# Tuning an antibody against 4-oxalocrotonate tautomerase

Our target is 4-oxalocrotonate tautomerase, a bacterial enzyme. The site is a mostly helical surface with a short loop, mixing small nonpolar side chains with acids and arginines.

Here is the target: MPTYTVRTSTGRLGPDARASLAHAITSAHTVATGAPGFFAQVVFEEVDTDRHFVGGTPIADELVFVHGQIRAGRTPEQKVALLDALSGVVREVLGVPRRTVWVYLVDLPPADMIEYGYVLPAAGEEAEWLASLDDDTRSYLAPD

And here is the starting antibody Fv: VH: QITLKESGPTLVKPTQTLTLTCTFSGFSIDTSIHSFSWIRQPPGKALEWLASILLVDKKYYNPSLKSRLTVTKDTSKNQVVLTMTNMDPVDTATYYCARSHQIRFEYWGQGTLVTVSS VL: DIQMTQSPSSLSTSVGDRVTITCRASQDILYELAWYQQKPGKAPKLLIYDNDKLFSGVASRFSGSGSGTDFTFTISSLQPEDVATYFCQQTFNNLPTFGQGTKLEIK

The two are predicted to dock like this:
Amino acid sequence: MPTYTVRTSTGRLGPDARASLAHAITSAHTVATGAPGFFAQVVFEEVDTDRHFVGGTPIADELVFVHGQIRAGRTPEQKVALLDALSGVVREVLGVPRRTVWVYLVDLPPADMIEYGYVLPAAGEEAEWLASLDDDTRSYLAPD
Amino acid sequence: QITLKESGPTLVKPTQTLTLTCTFSGFSIDTSIHSFSWIRQPPGKALEWLASILLVDKKYYNPSLKSRLTVTKDTSKNQVVLTMTNMDPVDTATYYCARSHQIRFEYWGQGTLVTVSS
Amino acid sequence: DIQMTQSPSSLSTSVGDRVTITCRASQDILYELAWYQQKPGKAPKLLIYDNDKLFSGVASRFSGSGSGTDFTFTISSLQPEDVATYFCQQTFNNLPTFGQGTKLEIK
């Protein structure tokens, strides 16, 4: 149910690096929030380095930006843990300096989110929500 | 309760290959949030990091030992395995496995002493 | 390769005393330093990470300070159970390196 958008410079990641990072981000979300990992979406975006600025000047080092859109209702402690986990897995999977990884979290009310044709549940109500779905959608999200 | 336990031979002859296994209990190593690492310590000397594995295909090795080291992860057995080729008496050390996060080693096994002698 | 140099190599002091151990990095590592305690015959234990943050379950008498290249580990009031060797470790890159250690004893 979270969506993590990962922005890097053009050509920075190959297919294997993207797959590794998508798995790592999904795991970080599950560990920090307790939510099942099959709810996490990870999308990759690229930007040419001559279009990326910090402090009004072109970046000197390539940055990796993770923008997490998450359901509201996480505690401050859970969000601290999530920021730490996300920055850590990006750093370790890509082998990049800690200072080059930026992570922003944005809380969204679940009632303002639709996924798979259903309005989303509050944090911690995922099991009941999954059980309430039609059979085809439930089988797709949580295969046995 | 998280536990890590190293196992393998305690005596190895020069030129032989060392294989050490770390068995994890209390959590599954089928995760991408933690790295699993091997560190050694010669008697009375500093700790030396050897290798880390985050994913099956995401591994880091100490550059001075890289040609001699292989680290692998077996999630079905909840184990991480270190292989070190061409052992020499200077490789005599206590070998530790550890679970790491953000490159710090948060949980350690008790260690196993490996002696390399003729 | 980032070298970590500890000082002193050994230290003998009394219960209740303040203990200070220093660690110097061969390059700027910002705040990315960890401290470990190793008791005789035991594995190391993580005490402090990110220079000044206590790991879970670690007593508050342990603290860290510094930045850049120069770091300090402090025990505010030495207890008998603190007899150990203490190590610093840089966490700045994916090639972690350790200080040579400081052996702490009680007079």

Every structure and every change in binding I describe is computed, not measured. Numbering is sequential along each chain. I call antibody residues heavy or light, and all others belong to the target.

## 1. Heavy I33M

Put simply, heavy I33M is predicted to leave the binder sticking about as tightly as before. This CDR-H1 isoleucine rests against Ala28, Ala85 and Val89. Methionine gives up Ala85 and reaches Ser27 and Val31, apparently an even trade. The starting design remains our template, meaning the best design so far.

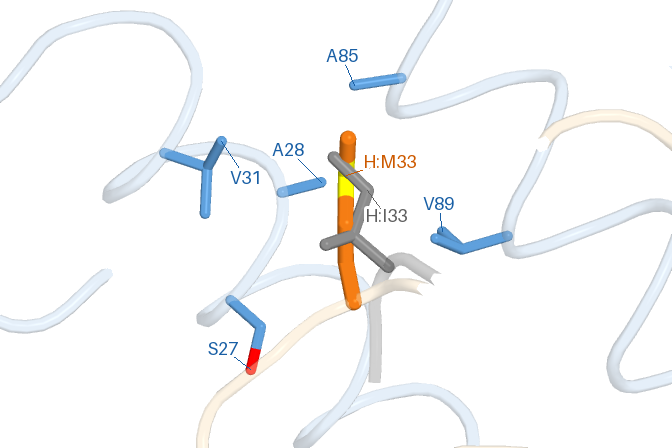
Heavy I33M near Ala28, Val31 and Val89, with the old side chain gray, the new one orange and target residues blue. Each close-up shows one of several predicted models, with close polar atoms joined by dashes; the description keeps to bonds found in a majority of the models.

## 2. Heavy S32Y, L54W and Q102N, light E32Y

Against the template, this variant loses heavily on predicted affinity. Heavy Gln102 had hydrogen bonds to Asp84, Ser87 and Arg91, and light Glu32 had salt bridges to Arg91 and Arg98. Heavy Leu54 touched Glu92 and Val93, while heavy Ser32 had no lasting contact. The variant cannot be placed reliably, and we cannot single out a culprit.

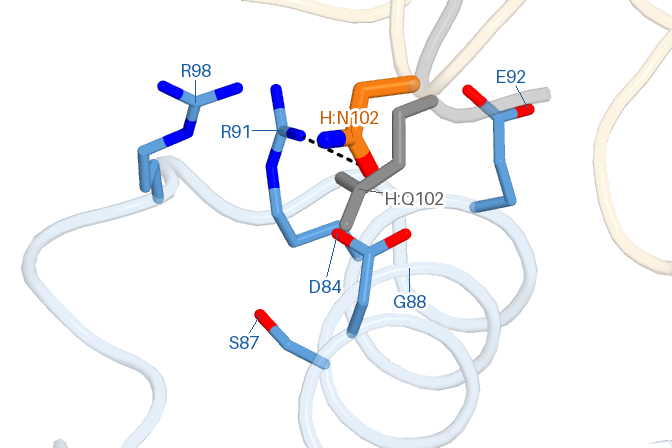
Heavy Q102N with Asp84, Ser87 and Arg91.

## 3. Heavy Q102R

The heavy Q102R variant is computed to lose a great deal of affinity. Its position on the target is again uncertain. Plausibly, a long, positive side chain in CDR-H3 cannot reproduce glutamine's hydrogen bonds so close to the positive Arg91.

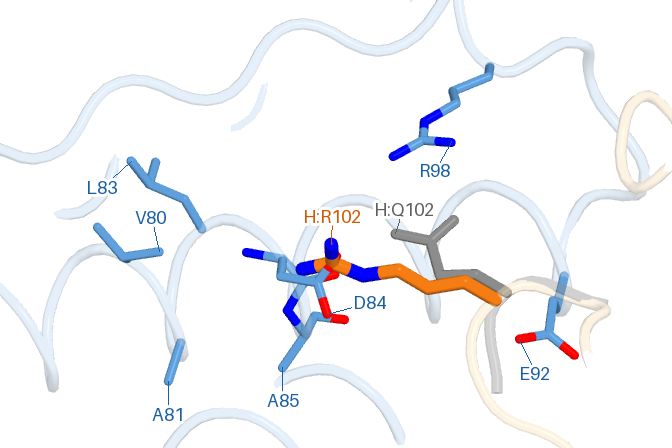
Heavy Q102R laid onto the earlier design's pose, with Asp84, Ala85 and Glu92.

## 4. Light E32Q

From what the model says, light E32Q likely diminishes binding sharply. We have no dependable structure, but glutamine keeps this CDR-L1 residue's size while removing its charge. That suggests its attraction to Arg91 and Arg98 matters. The template is still the starting design.

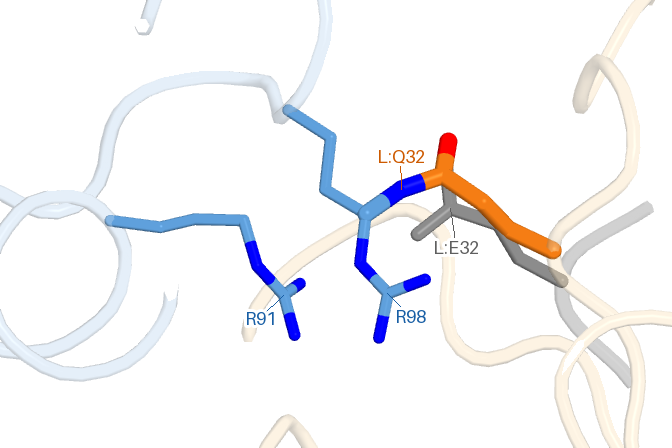
Light E32Q with Arg91 and Arg98.

## 5. Light Y31D

Assuming the binder acquires light Y31D, we expect a more stable complex. Tyrosine leans against Arg98, whereas aspartate forms a salt bridge with it, so this arginine seems to prefer a small polar partner to a ring. Nearby, light Glu32 gains a hydrogen bond to the Arg98 backbone, and some heavy-chain contacts shift. This variant becomes the template.

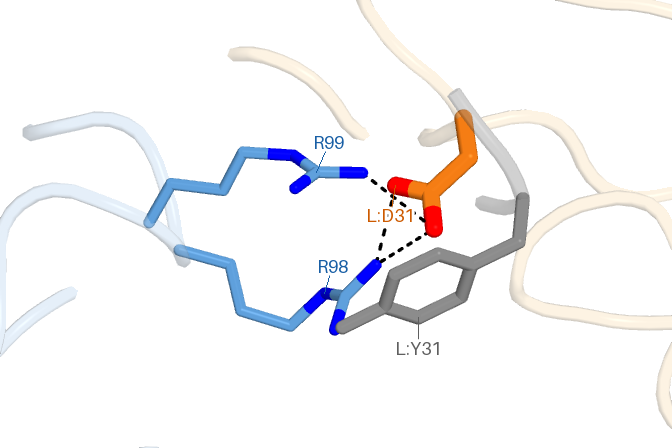
Light Y31D with Arg98 and Arg99.

## 6. Heavy H101W

Put simply, heavy H101W is predicted to make the binder stick more tightly. Histidine in CDR-H3 contacts only Asp84. Tryptophan keeps a hydrogen bond there and spreads over Ala85, Gly88 and Val89, where the glycine probably leaves room for a broad ring. Light Glu32 loses its salt bridge to Arg98, but on balance the substitution earns its place in the template.

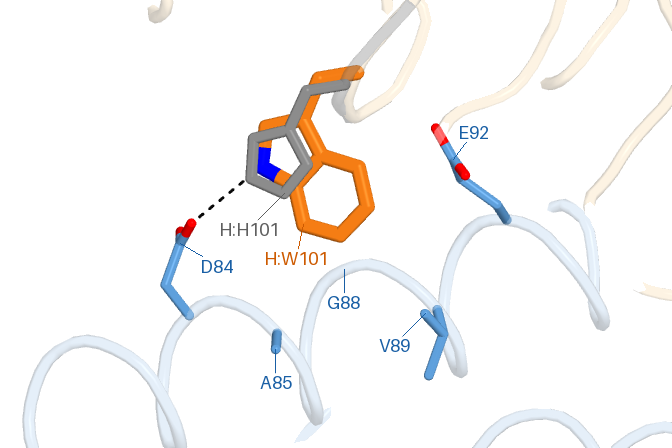
Heavy H101W with Asp84, Ala85, Gly88 and Val89.

## 7. Heavy L55G and I103E, light T91E and F92Q

Against the template, this variant roughly ties on modelled affinity. Light Glu91 swaps a backbone hydrogen bond to Arg91 for a salt bridge. However, light Gln92 lets go of Arg91 and Pro97, heavy Gly55 leaves Ala24, and heavy Glu103 loses Arg91 and only grazes Glu92. The new charge pair may offset those losses. We keep the template.

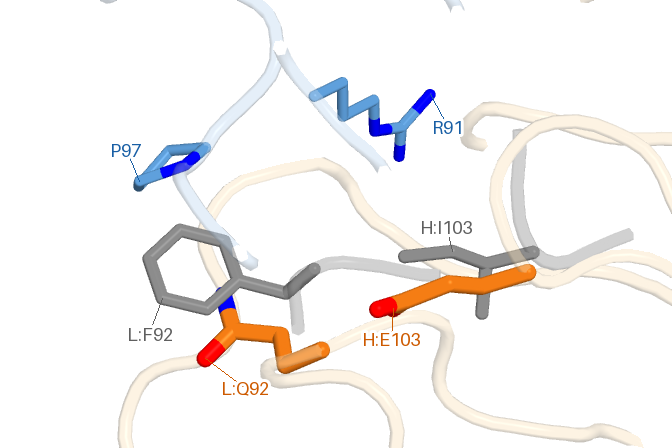
Heavy I103E and light F92Q with Arg91 and Pro97.

## 8. Light L30D

The light L30D variant gains predicted affinity. Leucine in CDR-L1 already lies against Arg99, and aspartate keeps that contact while adding a salt bridge. Three consecutive acids now face the target's arginines, a charge match that likely explains the gain. We carry this substitution forward.

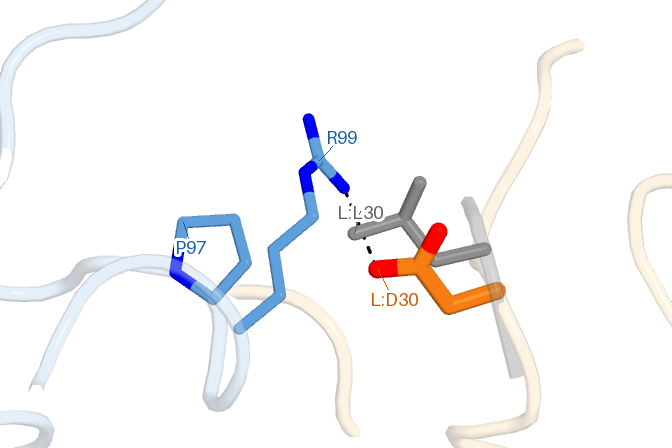
Light L30D with Pro97 and Arg99.

## 9. Heavy S35K and L54V, light D31W and F92M

From what the model says, these substitutions likely diminish binding. Heavy Lys35 touches Glu92 without serine's hydrogen bond, and light Trp31 touches Arg98 without aspartate's salt bridge. Heavy Val54 loses Val93 and only skims Glu92. Light Met92 loses Arg91 and Arg99 and scarcely reaches Pro97. Any of these could contribute, and none enters the template.

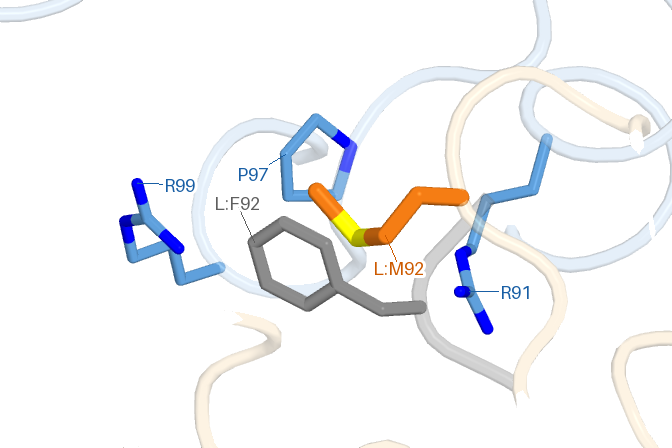
Light F92M with Arg91, Pro97 and Arg99.

## 10. Light N93L

Assuming the binder acquires light N93L, the complex is expected to be about as stable as before. Asparagine in CDR-L3 only brushes Arg91 and Gly95, while leucine settles against Val96 and Pro97. The contacts do not explain why that brings no benefit. The template stands.

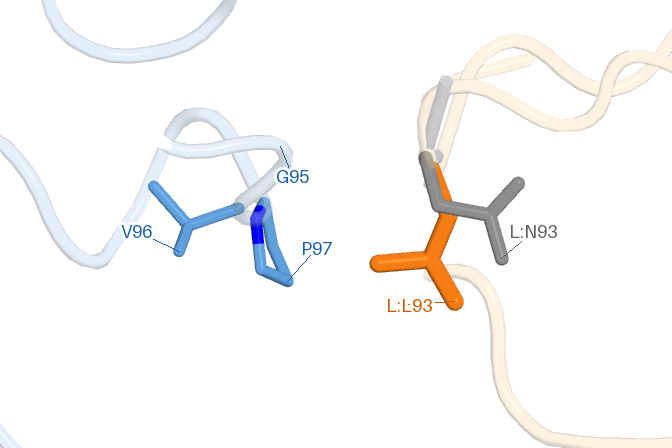
Light N93L with Gly95, Val96 and Pro97.

## 11. Heavy L54F and I103F, light D50W and N94A

Put simply, this combination is predicted to tighten the binder's grip. In CDR-H2, heavy Phe54 adds Val89 to leucine's contacts with Glu92 and Val93. Heavy Phe103 trades a backbone hydrogen bond to Glu92 for packing across Arg91, Glu92 and Gly95.

In CDR-L2, light Trp50 stays against Arg98 but forfeits the salt bridge. Light Ala94 stays against Gly95 but drops a hydrogen bond to the Glu92 backbone. Broader aromatic packing may outweigh the polar losses, though we cannot credit any one substitution. All four join the template.

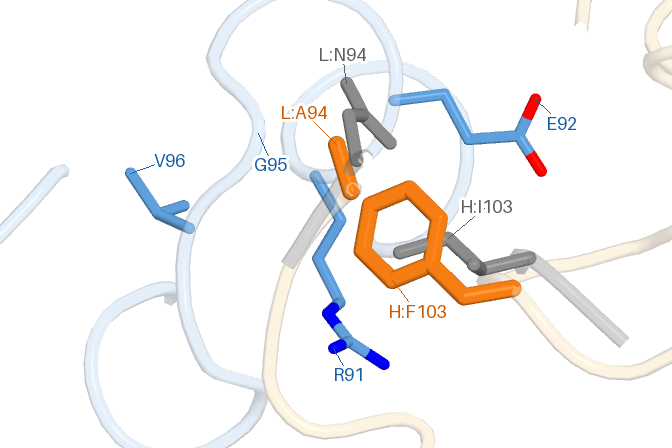
Heavy I103F and light N94A with Arg91, Glu92 and Gly95.

## 12. Heavy I33V, F54L and Q102H, light D31T

Against the template, this variant comes out about level on predicted affinity. Heavy His102 still hydrogen-bonds to Asp84, and it lies against Arg91 where glutamine made a hydrogen bond. Heavy Val33 exchanges Ser27 and Ala85 for Ala28, and heavy Leu54 gives up Val89. Light Thr31 holds Arg98 by a hydrogen bond instead of a salt bridge, and light Asp30 loses Arg99. Histidine's close fit may compensate, but we cannot separate the effects. The template is unchanged.

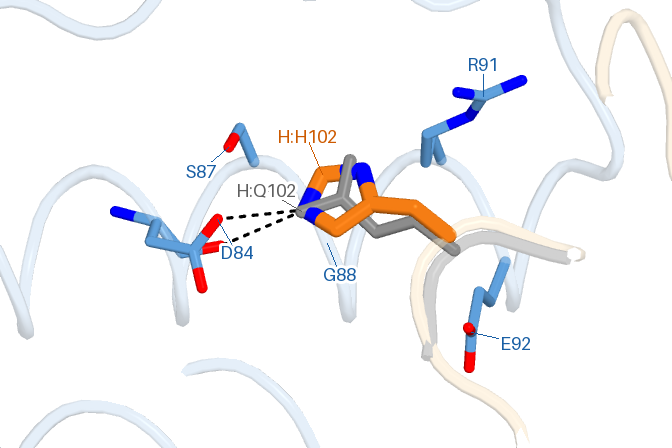
Heavy Q102H with Asp84, Ser87, Gly88 and Arg91.

## 13. Heavy Q102L

The heavy Q102L variant suffers a large loss of computed affinity. Leucine retains the Gly88 contact and the backbone hydrogen bond to Glu92, but its side chain cannot hydrogen-bond to Asp84 or Arg91. Heavy Trp101 also loses its bond to Asp84. Filling the space is apparently not enough, so glutamine stays.

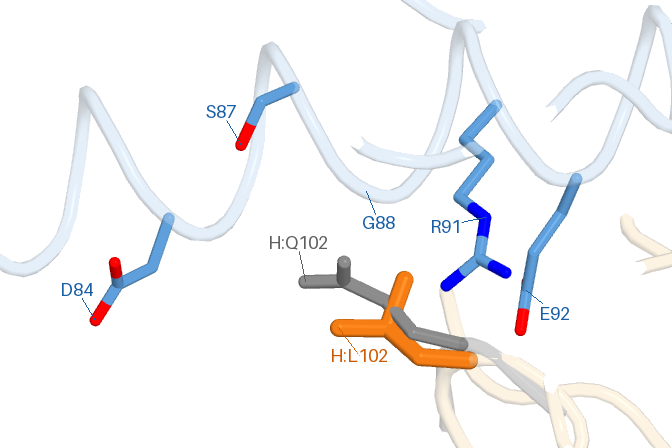
Heavy Q102L with Asp84, Gly88, Arg91 and Glu92.

## 14. Heavy Q102K

From what the model says, heavy Q102K likely weakens binding severely. Lysine abandons Asp84, Gly88, Arg91 and Glu92 for a glancing contact with Gly95. As with arginine, a long, positive side chain seems unwelcome beside Arg91, and we keep the template.

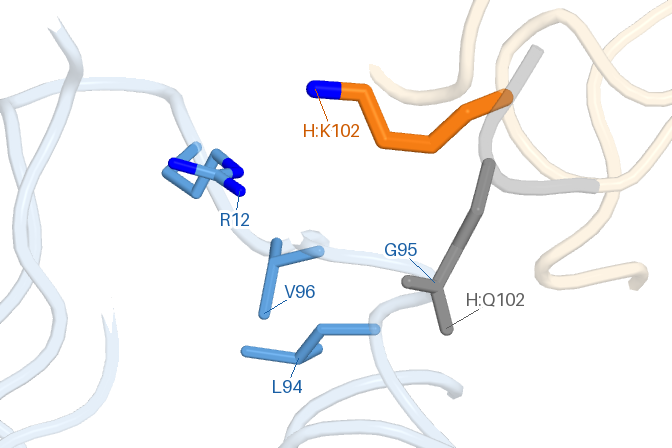
Heavy Q102K, with the old binder laid onto the new pose, near Leu94, Gly95 and Val96.

## What this target wants

The best design is variant 11, which is predicted to bind far better than the start and has a confidently modelled interface. It carries heavy L54F, H101W and I103F with light L30D, Y31D, D50W and N94A.

Here is its sequence: VH: QITLKESGPTLVKPTQTLTLTCTFSGFSIDTSIHSFSWIRQPPGKALEWLASIFLVDKKYYNPSLKSRLTVTKDTSKNQVVLTMTNMDPVDTATYYCARSWQFRFEYWGQGTLVTVSS VL: DIQMTQSPSSLSTSVGDRVTITCRASQDIDDELAWYQQKPGKAPKLLIYWNDKLFSGVASRFSGSGSGTDFTFTISSLQPEDVATYFCQQTFNALPTFGQGTKLEIK

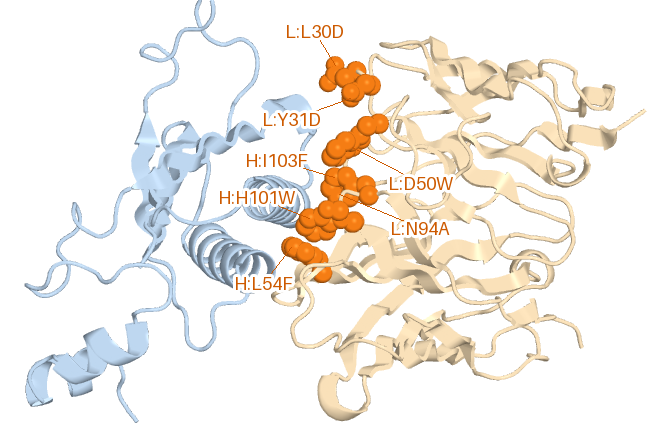
The final complex, with the target pale blue, the binder pale orange and side chains that differ from the start as orange spheres.

So what should we take home? First, the predictions favor a neutral, hydrogen-bonding side chain at heavy 102, between Asp84 and Arg91. Glutamine serves, and histidine is tolerated in the one combination tried.

Second, they favor acids at light 30, 31 and 32, facing Arg99, Arg98 and Arg91 respectively.

Third, they favor broad rings over the helix running from Asp84 to Val93. Tryptophan at heavy 101 helps on its own, while the phenylalanines at heavy 54 and 103 are supported only as part of a group. Different nonpolar packing at heavy 33 or light 93 makes little difference.

Above all, the predictions warn against putting leucine, lysine or arginine at heavy 102, and against removing the charge at light 32.